The target was the ATP synthase F1 epsilon subunit from an unclassified Veillonella.

Target sequence: MSEGKTMHLDVITPDKKAFSGEVKFVVVRTELGELGILPRHADLVAALEIAPLRIDLPDGTRQFMANFGGFMEIKNNVITIVTPNCELPDESTKTVPNALKHVRKNV

Starting antibody Fv, with VH and VL each numbered sequentially: VH: QVQLVQSGGGLVQPGGSLRVSCAASGFTFNFFGMDWVRQAPGKGFEWVGRSRSKAKDYTTEYAASVRGRFTISRHTSEDLLYLELNTVKTEDTAVYFCARNDYRISEDGKVVTYLDIWGQGTMVTVSS VL: DIQMTQSPSSVSASVGDRVIITCRASQGISKFLAWYQQKPGRAPRLLIYDASSLFSGVPSRFSGRGSGTEFTLTINSLQPEDFATYYCQQDLSLPWTFGGGTKVEIK

Predicted structure:
């Protein structure tokens, strides 16, 4: 159970890879609904809506990004999200993207 | 298992240089901001500077008291944070802590930050 | 820079006492305030963030209040392990600044 508990996530924007790393759970909003992704999920391709992208890290920390559309591929335990834009909370300006204003990071 | 383990430090003469290191384990190091905070003997804390997360290209910021003399950097593939102290002064004598900067989103929709994981501290003594 | 002023600088108290520590900011900082506990020779431990939110694993006898320029940390029924120095810290803007500390010691 604990041994096979990760998958690889890449979130790619036109100017950079906004996230790359091992994760244990991902929640995205597709055009057909919200999808929770655990390791070894079946292969698929889905179009994404503008919505929160939730990422659970192996250490139990939960991260959120505002995802601005694009598409997702799951293949061979690798999630690839290609998106026109992805925005994160900014600790210096204290600002949160609108899509994330009602999301609680650790609850 | 989440921890920051520091090394380096010691005695240095005024005008000298020294490096303090901070090794991260048990978390995804590059996704967090990392701060250096110092505590002079018997005193409170002074923020020294930080390295921002990968999302902000690891950019650095420094307190005015150390800007131009201290350098913060990361070895991102080895999960190491560094503080290089150059042209040191006696007032730089302190215990130096590295700390992980984490955040929450408040009910007001604002980013609240805090230092949730601290290294054990490294003593730097600047003395003639 | 935002100046943080703590009072009292020290307090003598007995196990079971209620202890109240005050922190004042030189300008309005909304709720951007954290409280830390430090024992001699040790790194600080985060207790409270966002002025009043209890950090994970921190006993419920600790509570925080305040907004704007005046904040309090309350220890309701002091325990032997609570004898330490307490520091506030503002996270509104760089440089992060700390109060001068309040030492809580055995009467």
């Amino acid at each position: 159970m604990s041994e096979g508990k990760t998958m690889h996530l890449d979130v790619i924007t036109p100017d950079k890879k906004a996230f790359s790393g091992e994760v244990k759970f991902v929640v995205v909003r597709t055009e057909l609904g919200e999808l929770g992704i655990l390791p070894r999920h079946a292969d698929l391709v889905a179009a994404l809506e503008i919505a929160p992208l939730r990422i659970d890290l192996p250490d139990g920390t939960r991260q959120f990004m505002a995802n601005f559309g694009g598409f997702m591929e799951i293949k061979n335990n690798v999630i690839t999200i290609v998106t026109p834009n992805c925005e994160l909370p900014d600790e210096s300006t204290k600002t949160v993207p609108n899509a994330l204003k009602h999301v609680r990071k650790n609850v | 298992q989440v921890q920051l383990v520091q090394s380096g430090g010691g005695l240095v003469q005024p005008g000298g240089s020294l490096r303090v290191s901070c090794a991260a384990s048990g978390f995804t190091f590059n996704f967090f901001g990392m701060d250096w905070v110092r505590q002079a003997p018997g005193k409170g804390f002074e923020w020294v500077g930080r390295s921002r997360s990968k999302a902000k290209d690891y950019t650095t910021e420094y307190a005015a008291s150390v800007r131009g003399r201290f350098t913060i950097s990361r070895h991102t593939s080895e999960d190491l944070l560094y503080l290089e102290l150059n042209t040191v002064k006696t007032e730089d004598t302190a215990v130096y802590f590295c700390a992980r900067n984490d955040y929450r989103i408040s009910e007001d929709g604002k980013v609240v930050t805090y230092l949730d994981i601290w290294g054990q501290g490294t003593m730097v003594t600047v003395s003639s | 820079d935002i100046q943080m002023t703590q009072s009292p600088s020290s307090v003598s108290a007995s196990v079971g006492d209620r202890v109240i520590i005050t922190c004042r900011a030189s300008q309005g900082i909304s709720k951007f305030l954290a409280w830390y506990q430090q024992k001699p020779g040790r790194a600080p431990r985060l207790l409270i963030y966002d002025a009043s939110s209890l950090f994970s694993g921190v006993p419920s006898r600790f509570s925080g209040r305040g907004s704007g320029t005046e904040f309090t940390l309350t220890i309701n029924s002091l325990q032997p392990e609570d004898f330490a120095t307490y520091y506030c810290q503002q996270d509104l803007s760089l440089p992060w600044t700390f109060g001068g500390g309040t030492k809580v010691e055995i009467k």

All structures and binding changes described here were predicted by computer, and none was measured at the bench.

The first trial combined VH Lys56Asn, VH Lys110Tyr and VL Phe32Tyr. Lys56 had formed a salt bridge with target Asp90, Lys110 had grazed target Lys94 and Val96, and Phe32 had rested against that same lysine. The changes left the predicted hold far looser than the starting design's. No reliable pose emerged, so the lost salt bridge was only one possible cause.

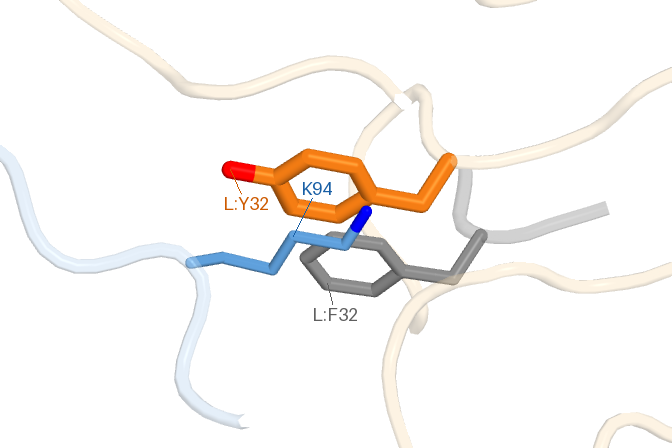
VL Phe32Tyr beside target Lys94, with the old side chain gray, the new one orange and the target blue. These views use one predicted model apiece and draw its polar contacts as dashes; the text follows the consensus of the predictions, so the two can differ.

Trial 2 paired VH Tyr103Phe with VL Asp91Asn. The tyrosine had contacted target Pro89 and Lys105, and the aspartate had salt-bridged target Lys94. The result was a probable large impairment. The complex could not be modelled with confidence, but since both changes roughly preserved shape, the hydroxyl, the charge or both presumably mattered.

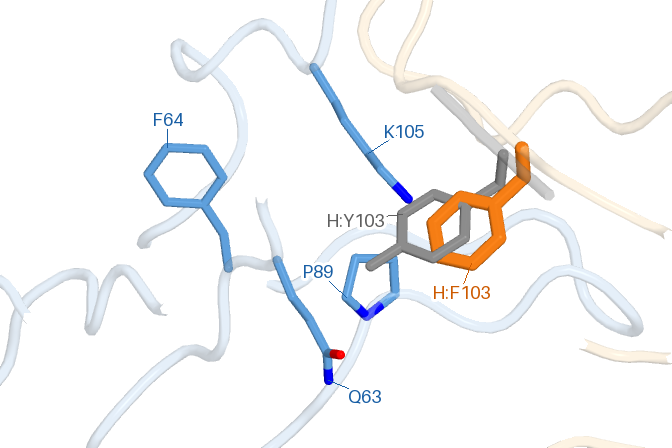
VH Tyr103Phe with target Gln63, Phe64, Pro89 and Lys105.

Trial 3 made VH Phe27Gln, VH Arg52Ile and VL Phe32His. The phenylalanines had touched target Asp59 and Lys94 respectively, while Arg52 had engaged target Asp90, Glu91 and Ser92. This variant showed much poorer predicted binding and no dependable pose. Removing a positive charge from beside two target carboxylates may have contributed.

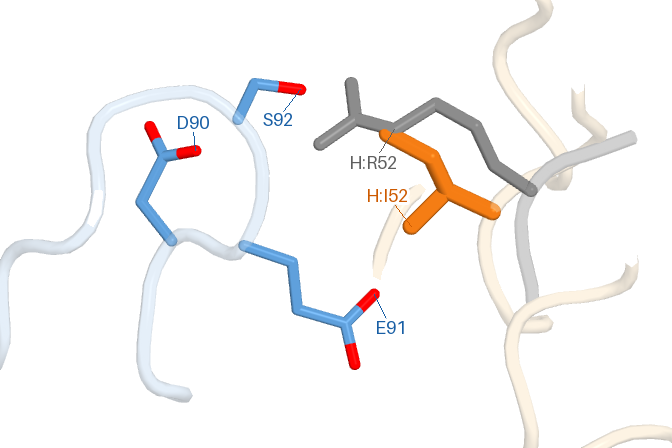
VH Arg52Ile with target Asp90, Glu91 and Ser92.

Trial 4 introduced VH Thr28Glu, Phe31Leu and Lys56Tyr. Thr28 had skimmed target Leu57 and Asp59, Phe31 had lain on target Phe19 and Leu57, and Lys56 had paired with target Asp90. The modelled hold tightened, and this became the working design. Leu31 kept both hydrophobic partners, Tyr56 hydrogen-bonded to the backbone of target Pro89, and Glu28 found no lasting partner. VH Tyr103 and Ile105 also settled against target Phe64. Better packing plausibly helped, though no single change could be credited.

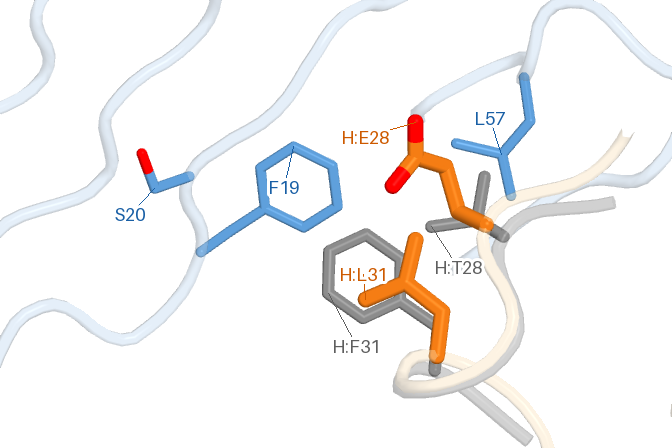
VH Phe31Leu and Thr28Glu with target Phe19, Ser20 and Leu57.

Trial 5 tried VH Tyr103Lys, Ile105Asn and Thr113Asn with VL Phe32Ser. Tyr103 had covered target Gln63, Phe64 and Pro89, and Ile105 target Phe64, Val96, Leu100 and Val103. Thr113 had brushed target Glu91 and Lys94, and Phe32 had leaned on the latter. A severe impairment was predicted. The binder's placement became uncertain, probably because so much nonpolar surface had been stripped away.

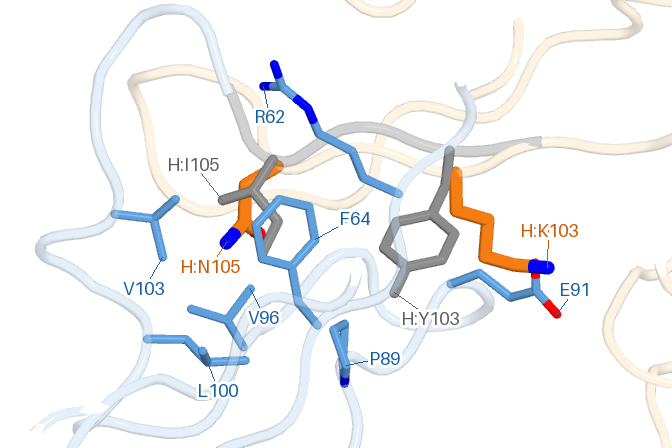
VH Tyr103Lys and Ile105Asn, overlaid on the earlier pose, with target Phe64, Pro89, Val96, Leu100 and Val103.

Trial 6 combined VH Phe32Leu, Arg52Leu, Thr113Arg and Asp116Gln. This Phe32 had sat against target Leu57 and Thr61, Arg52 had salt-bridged target Glu91, and the other two had made only glancing contacts. The variant showed far poorer computed binding. Without a trustworthy pose, the loss of the ring and salt bridge could not be separated from the other changes.

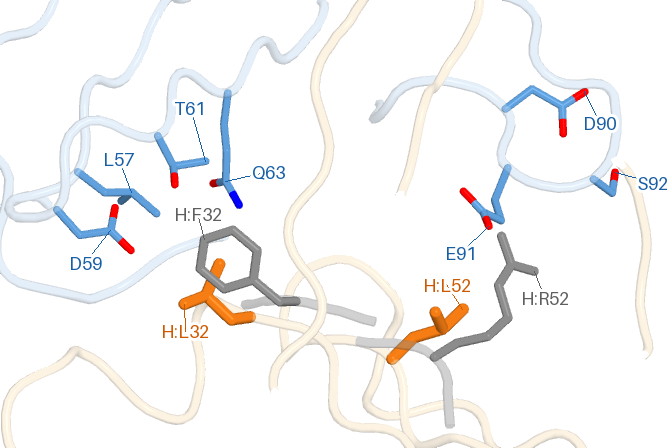
VH Phe32Leu and Arg52Leu with target Leu57, Thr61, Asp90 and Glu91.

Trial 7 made VH Arg104Ile and Asp116Phe in CDR-H3. Arg104 had lacked a consistent partner, and Asp116 had just reached target Thr61. The pair left the predicted hold much looser. Neither new residue engaged the target steadily, while VH Phe27 lost its packing with target Asp59, as did VH Tyr103 with target Phe64. Direct contacts did not explain so large a drop, and an effect on loop shape was possible.

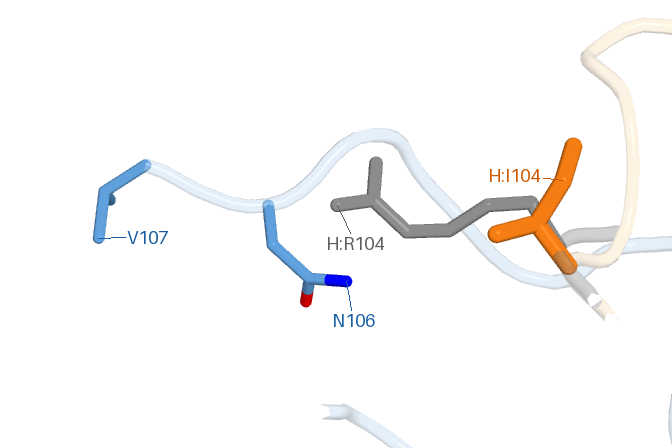
VH Arg104Ile with target Asn106 and Val107.

Trial 8 paired VH Asp57Asn with VH Gly109Asp. Asp57 had made no stable contact, and Gly109 had grazed target Val96. The prediction was a probable improvement, and both changes joined the working design. Asn57 stayed unengaged, but Asp109 lay against target Lys101 and hydrogen-bonded to the backbone of target His102. An acidic side chain reaching this basic stretch seemed the likelier contributor.

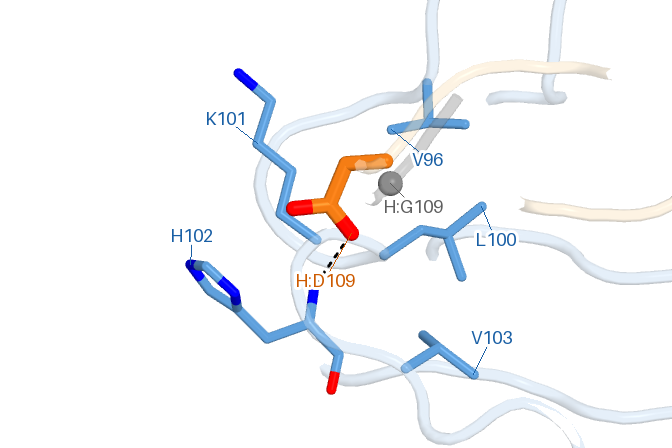
VH Gly109Asp with target Val96, Lys101 and His102.

Trial 9 tested VH Tyr103Glu alone. The tyrosine had packed against target Gln63 and Pro89 and hydrogen-bonded to the backbone of target Phe64. The variant showed far poorer predicted binding, with no convincing pose. A shorter, charged side chain was presumably a poor substitute for a ring in this partly nonpolar site, especially near target Glu91.

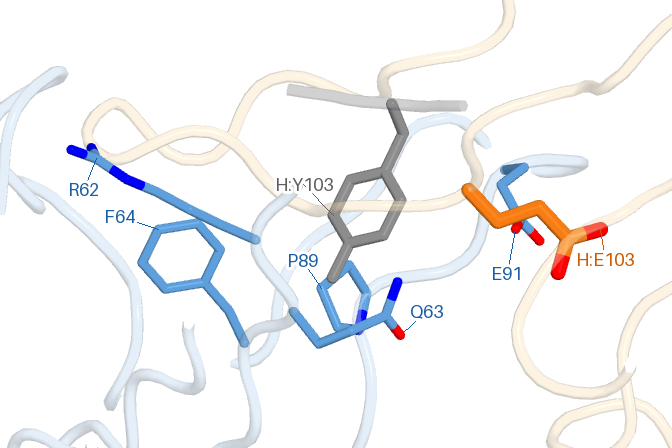
VH Tyr103Glu, overlaid on the earlier pose, with target Gln63, Phe64, Pro89 and Glu91.

Trial 10 made VH Asp116Glu and VL Phe32Tyr, at residues that had respectively brushed target Thr61 and pressed on target Lys94. The modelled hold was looser than the working design's. Tyr32 still met the lysine, while Glu116 had no regular partner. Elsewhere, VH Tyr103 lost its hydrogen bond to target Phe64, and VH Val111 its backbone-to-backbone bond with target Lys94, suggesting that CDR-H3 had been disturbed indirectly.

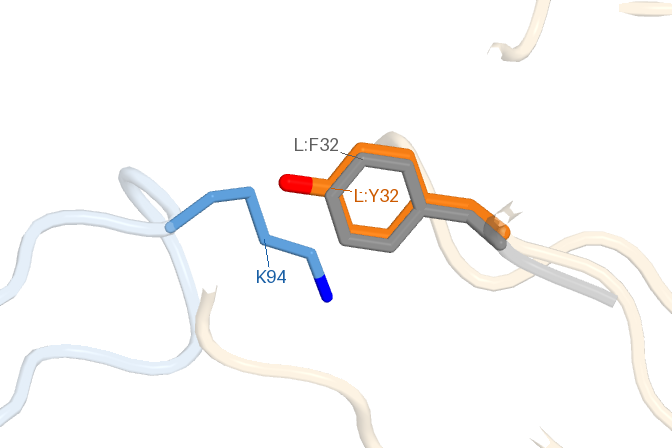
VL Phe32Tyr with target Lys94.

Trial 11 introduced VH Lys54Gln, where the CDR-H2 lysine had made no persistent contact. Improved binding was predicted, and the change was kept. Gln54 hydrogen-bonded to the backbone of target Ser20, while VH Glu28 picked up target Glu22 and the VH Leu31 backbone bonded to target Gln63. The neutral amide, both donor and acceptor, probably suited the target strand better than lysine had.

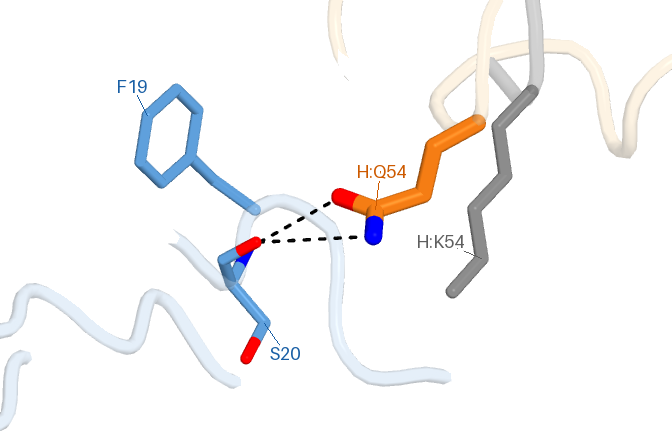
VH Lys54Gln with target Phe19 and Ser20.

Trial 12 combined VH Phe27Leu, Leu31Trp, Tyr56Phe and Arg100Leu. Phe27 had touched target Asp59, with which Arg100 had formed a salt bridge. Leu31 had covered target Phe19 and Leu57, and Tyr56 had engaged target Leu88 and Pro89. The variant showed poorer computed binding. Trp31 reached further, to target Ile55, Met65 and Leu88, but the salt bridge and the hydrogen bond to target Pro89 were gone. Extra hydrophobic contact apparently did not repay those losses.

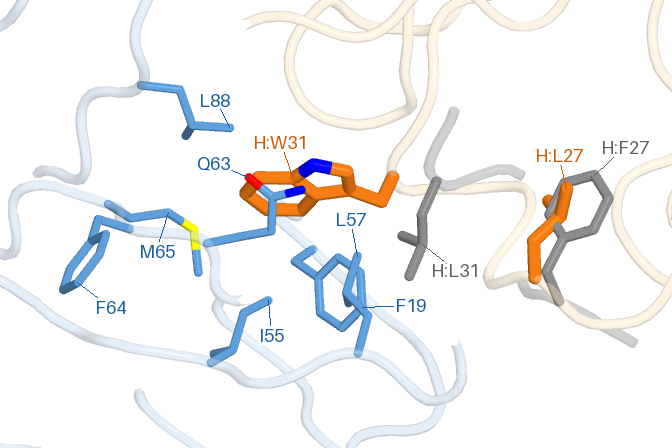
VH Leu31Trp and Phe27Leu with target Phe19, Ile55, Leu57, Met65 and Leu88.

Trial 13 tried VH Asp102Asn and Tyr103Leu with VL Ser93Lys. Asp102 had skimmed target Thr61, Tyr103 had held target Gln63, Phe64 and Pro89, and Ser93 had lacked a steady partner. The predicted hold loosened. Leu103 retained only target Pro89, while contacts at the other two positions were unchanged, so the missing ring and hydrogen bond were the likeliest cause.

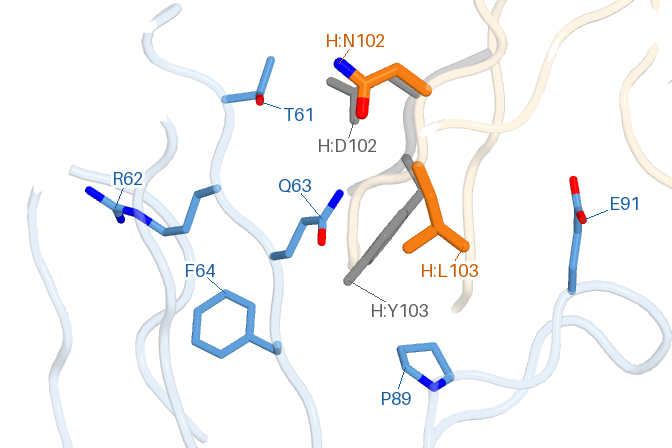
VH Tyr103Leu and Asp102Asn with target Thr61, Gln63, Phe64 and Pro89.

Trial 14 made VH Arg50Ser, Ala55Pro, Asp102Asn and Arg104Ile. Ala55 had formed a backbone hydrogen bond with target Lys16, and the three charged residues were by now only lightly in contact. The result was a probable improvement, and all four entered the working design. Pro55 nestled against target Phe19 and Leu88, and neighbouring VH Gln54 added target Lys17 and Phe19, while the other new residues made little or no contact. Proline may have filled that hydrophobic patch and stiffened the loop. Tolerance of Ile104 here also pointed toward VH Asp116Phe as the trouble in trial 7.

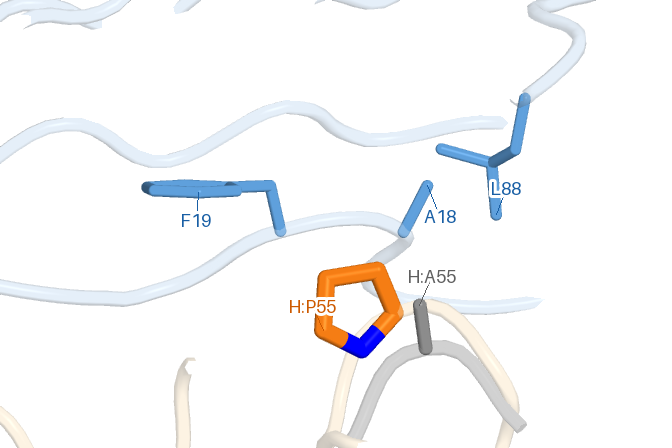
VH Ala55Pro with target Ala18, Phe19 and Leu88.

Trial 15 combined VH Arg52Tyr and Tyr103Phe with VL Asp91Gly. Arg52 had hydrogen-bonded to target Ser92 and Tyr103 to the backbone of target Phe64, while Asp91 had paired with target Lys94. The variant showed much poorer predicted binding. The pose shifted, both new rings met target Glu91, and Gly91 scarcely reached the lysine. Losing these polar anchors together probably let the binder slide.

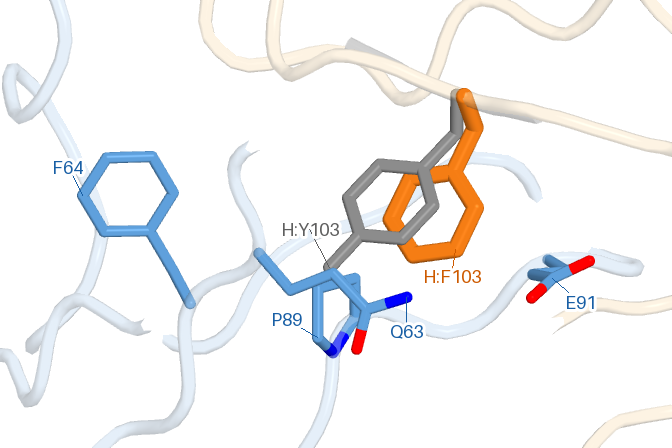
VH Tyr103Phe with target Gln63, Phe64, Pro89 and Glu91.

Trial 16 paired VH Tyr56His with VH Lys110Trp. Tyr56 had rested on target Leu88 and bonded to the backbone of target Pro89, and Lys110 had grazed target Lys94. The changes left the modelled hold looser. His56 kept the leucine contact but bonded to target Glu91 instead, and Trp110 lay along target Lys94. The exchanged hydrogen bond may have cost something, as may the separation of VH Ile105 from target Val103.

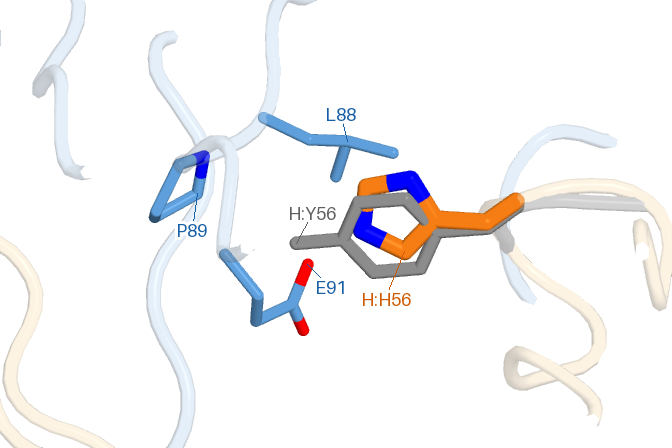
VH Tyr56His with target Leu88, Pro89 and Glu91.

Trial 17 tested VH Val111Leu alone. The valine had fitted against target Pro89, Asp90, Glu91 and Lys94, pairing backbone to backbone with that lysine. The prediction was a probable impairment. Leu111 reached target Val96 but gave up target Asp90 and the backbone pairing, although another hydrogen bond to the lysine survived. The compact, beta-branched valine probably kept the two main chains better aligned.

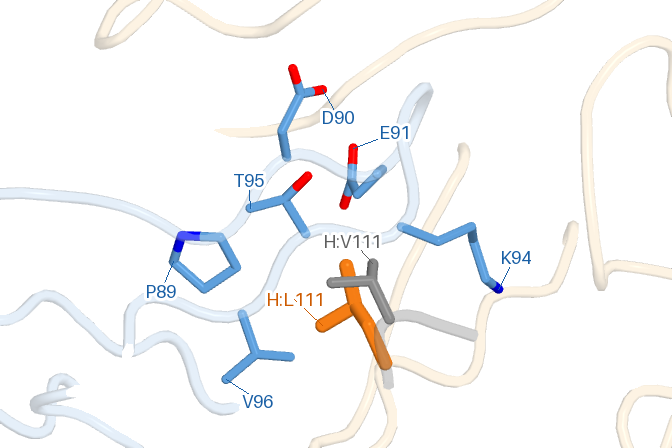
VH Val111Leu with target Pro89, Asp90, Glu91, Lys94 and Val96.

The best design came from trial 14 and was predicted to bind far better than the start. It carried VH Thr28Glu, Phe31Leu, Arg50Ser, Lys54Gln, Ala55Pro, Lys56Tyr, Asp57Asn, Asp102Asn, Arg104Ile and Gly109Asp, with VL unchanged.

Final sequence: VH: QVQLVQSGGGLVQPGGSLRVSCAASGFEFNLFGMDWVRQAPGKGFEWVGSSRSQPYNYTTEYAASVRGRFTISRHTSEDLLYLELNTVKTEDTAVYFCARNNYIISEDDKVVTYLDIWGQGTMVTVSS VL: DIQMTQSPSSVSASVGDRVIITCRASQGISKFLAWYQQKPGRAPRLLIYDASSLFSGVPSRFSGRGSGTEFTLTINSLQPEDFATYYCQQDLSLPWTFGGGTKVEIK

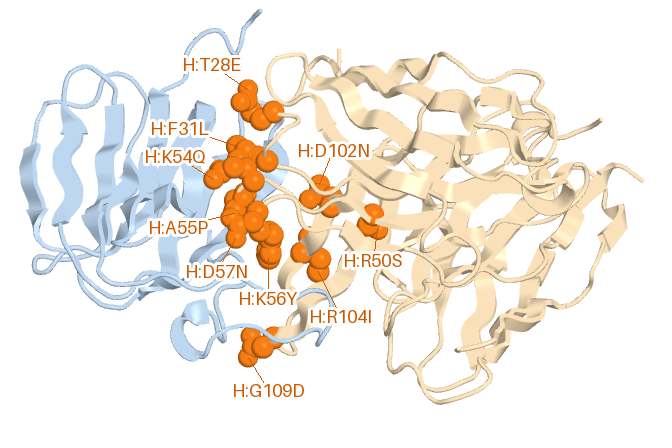
The whole final complex, with the target pale blue, the binder pale orange and side chains differing from the start as orange spheres.

Overall, the predictions favored modest nonpolar side chains at VH 31 and 55 against target Phe19, Leu57 and Leu88. They also favored side chains able to hydrogen-bond to the target backbone, namely VH Gln54, Tyr56, Tyr103 and Asp109, although of these only positions 54 and 103 were tested alone. Hydrophobic VH Ile105 covered target Phe64, Val96 and Val103, while compact VH Val111, aromatic VL Phe32 and acidic VL Asp91 surrounded target Lys94. The clearest things to avoid were glutamate at VH 103 and the larger leucine at VH 111. Every variant replacing VH Arg52, VH Asp116, VL Phe32 or VL Asp91 was also predicted to bind more weakly, though always alongside other changes, so keeping those residues was the safer choice.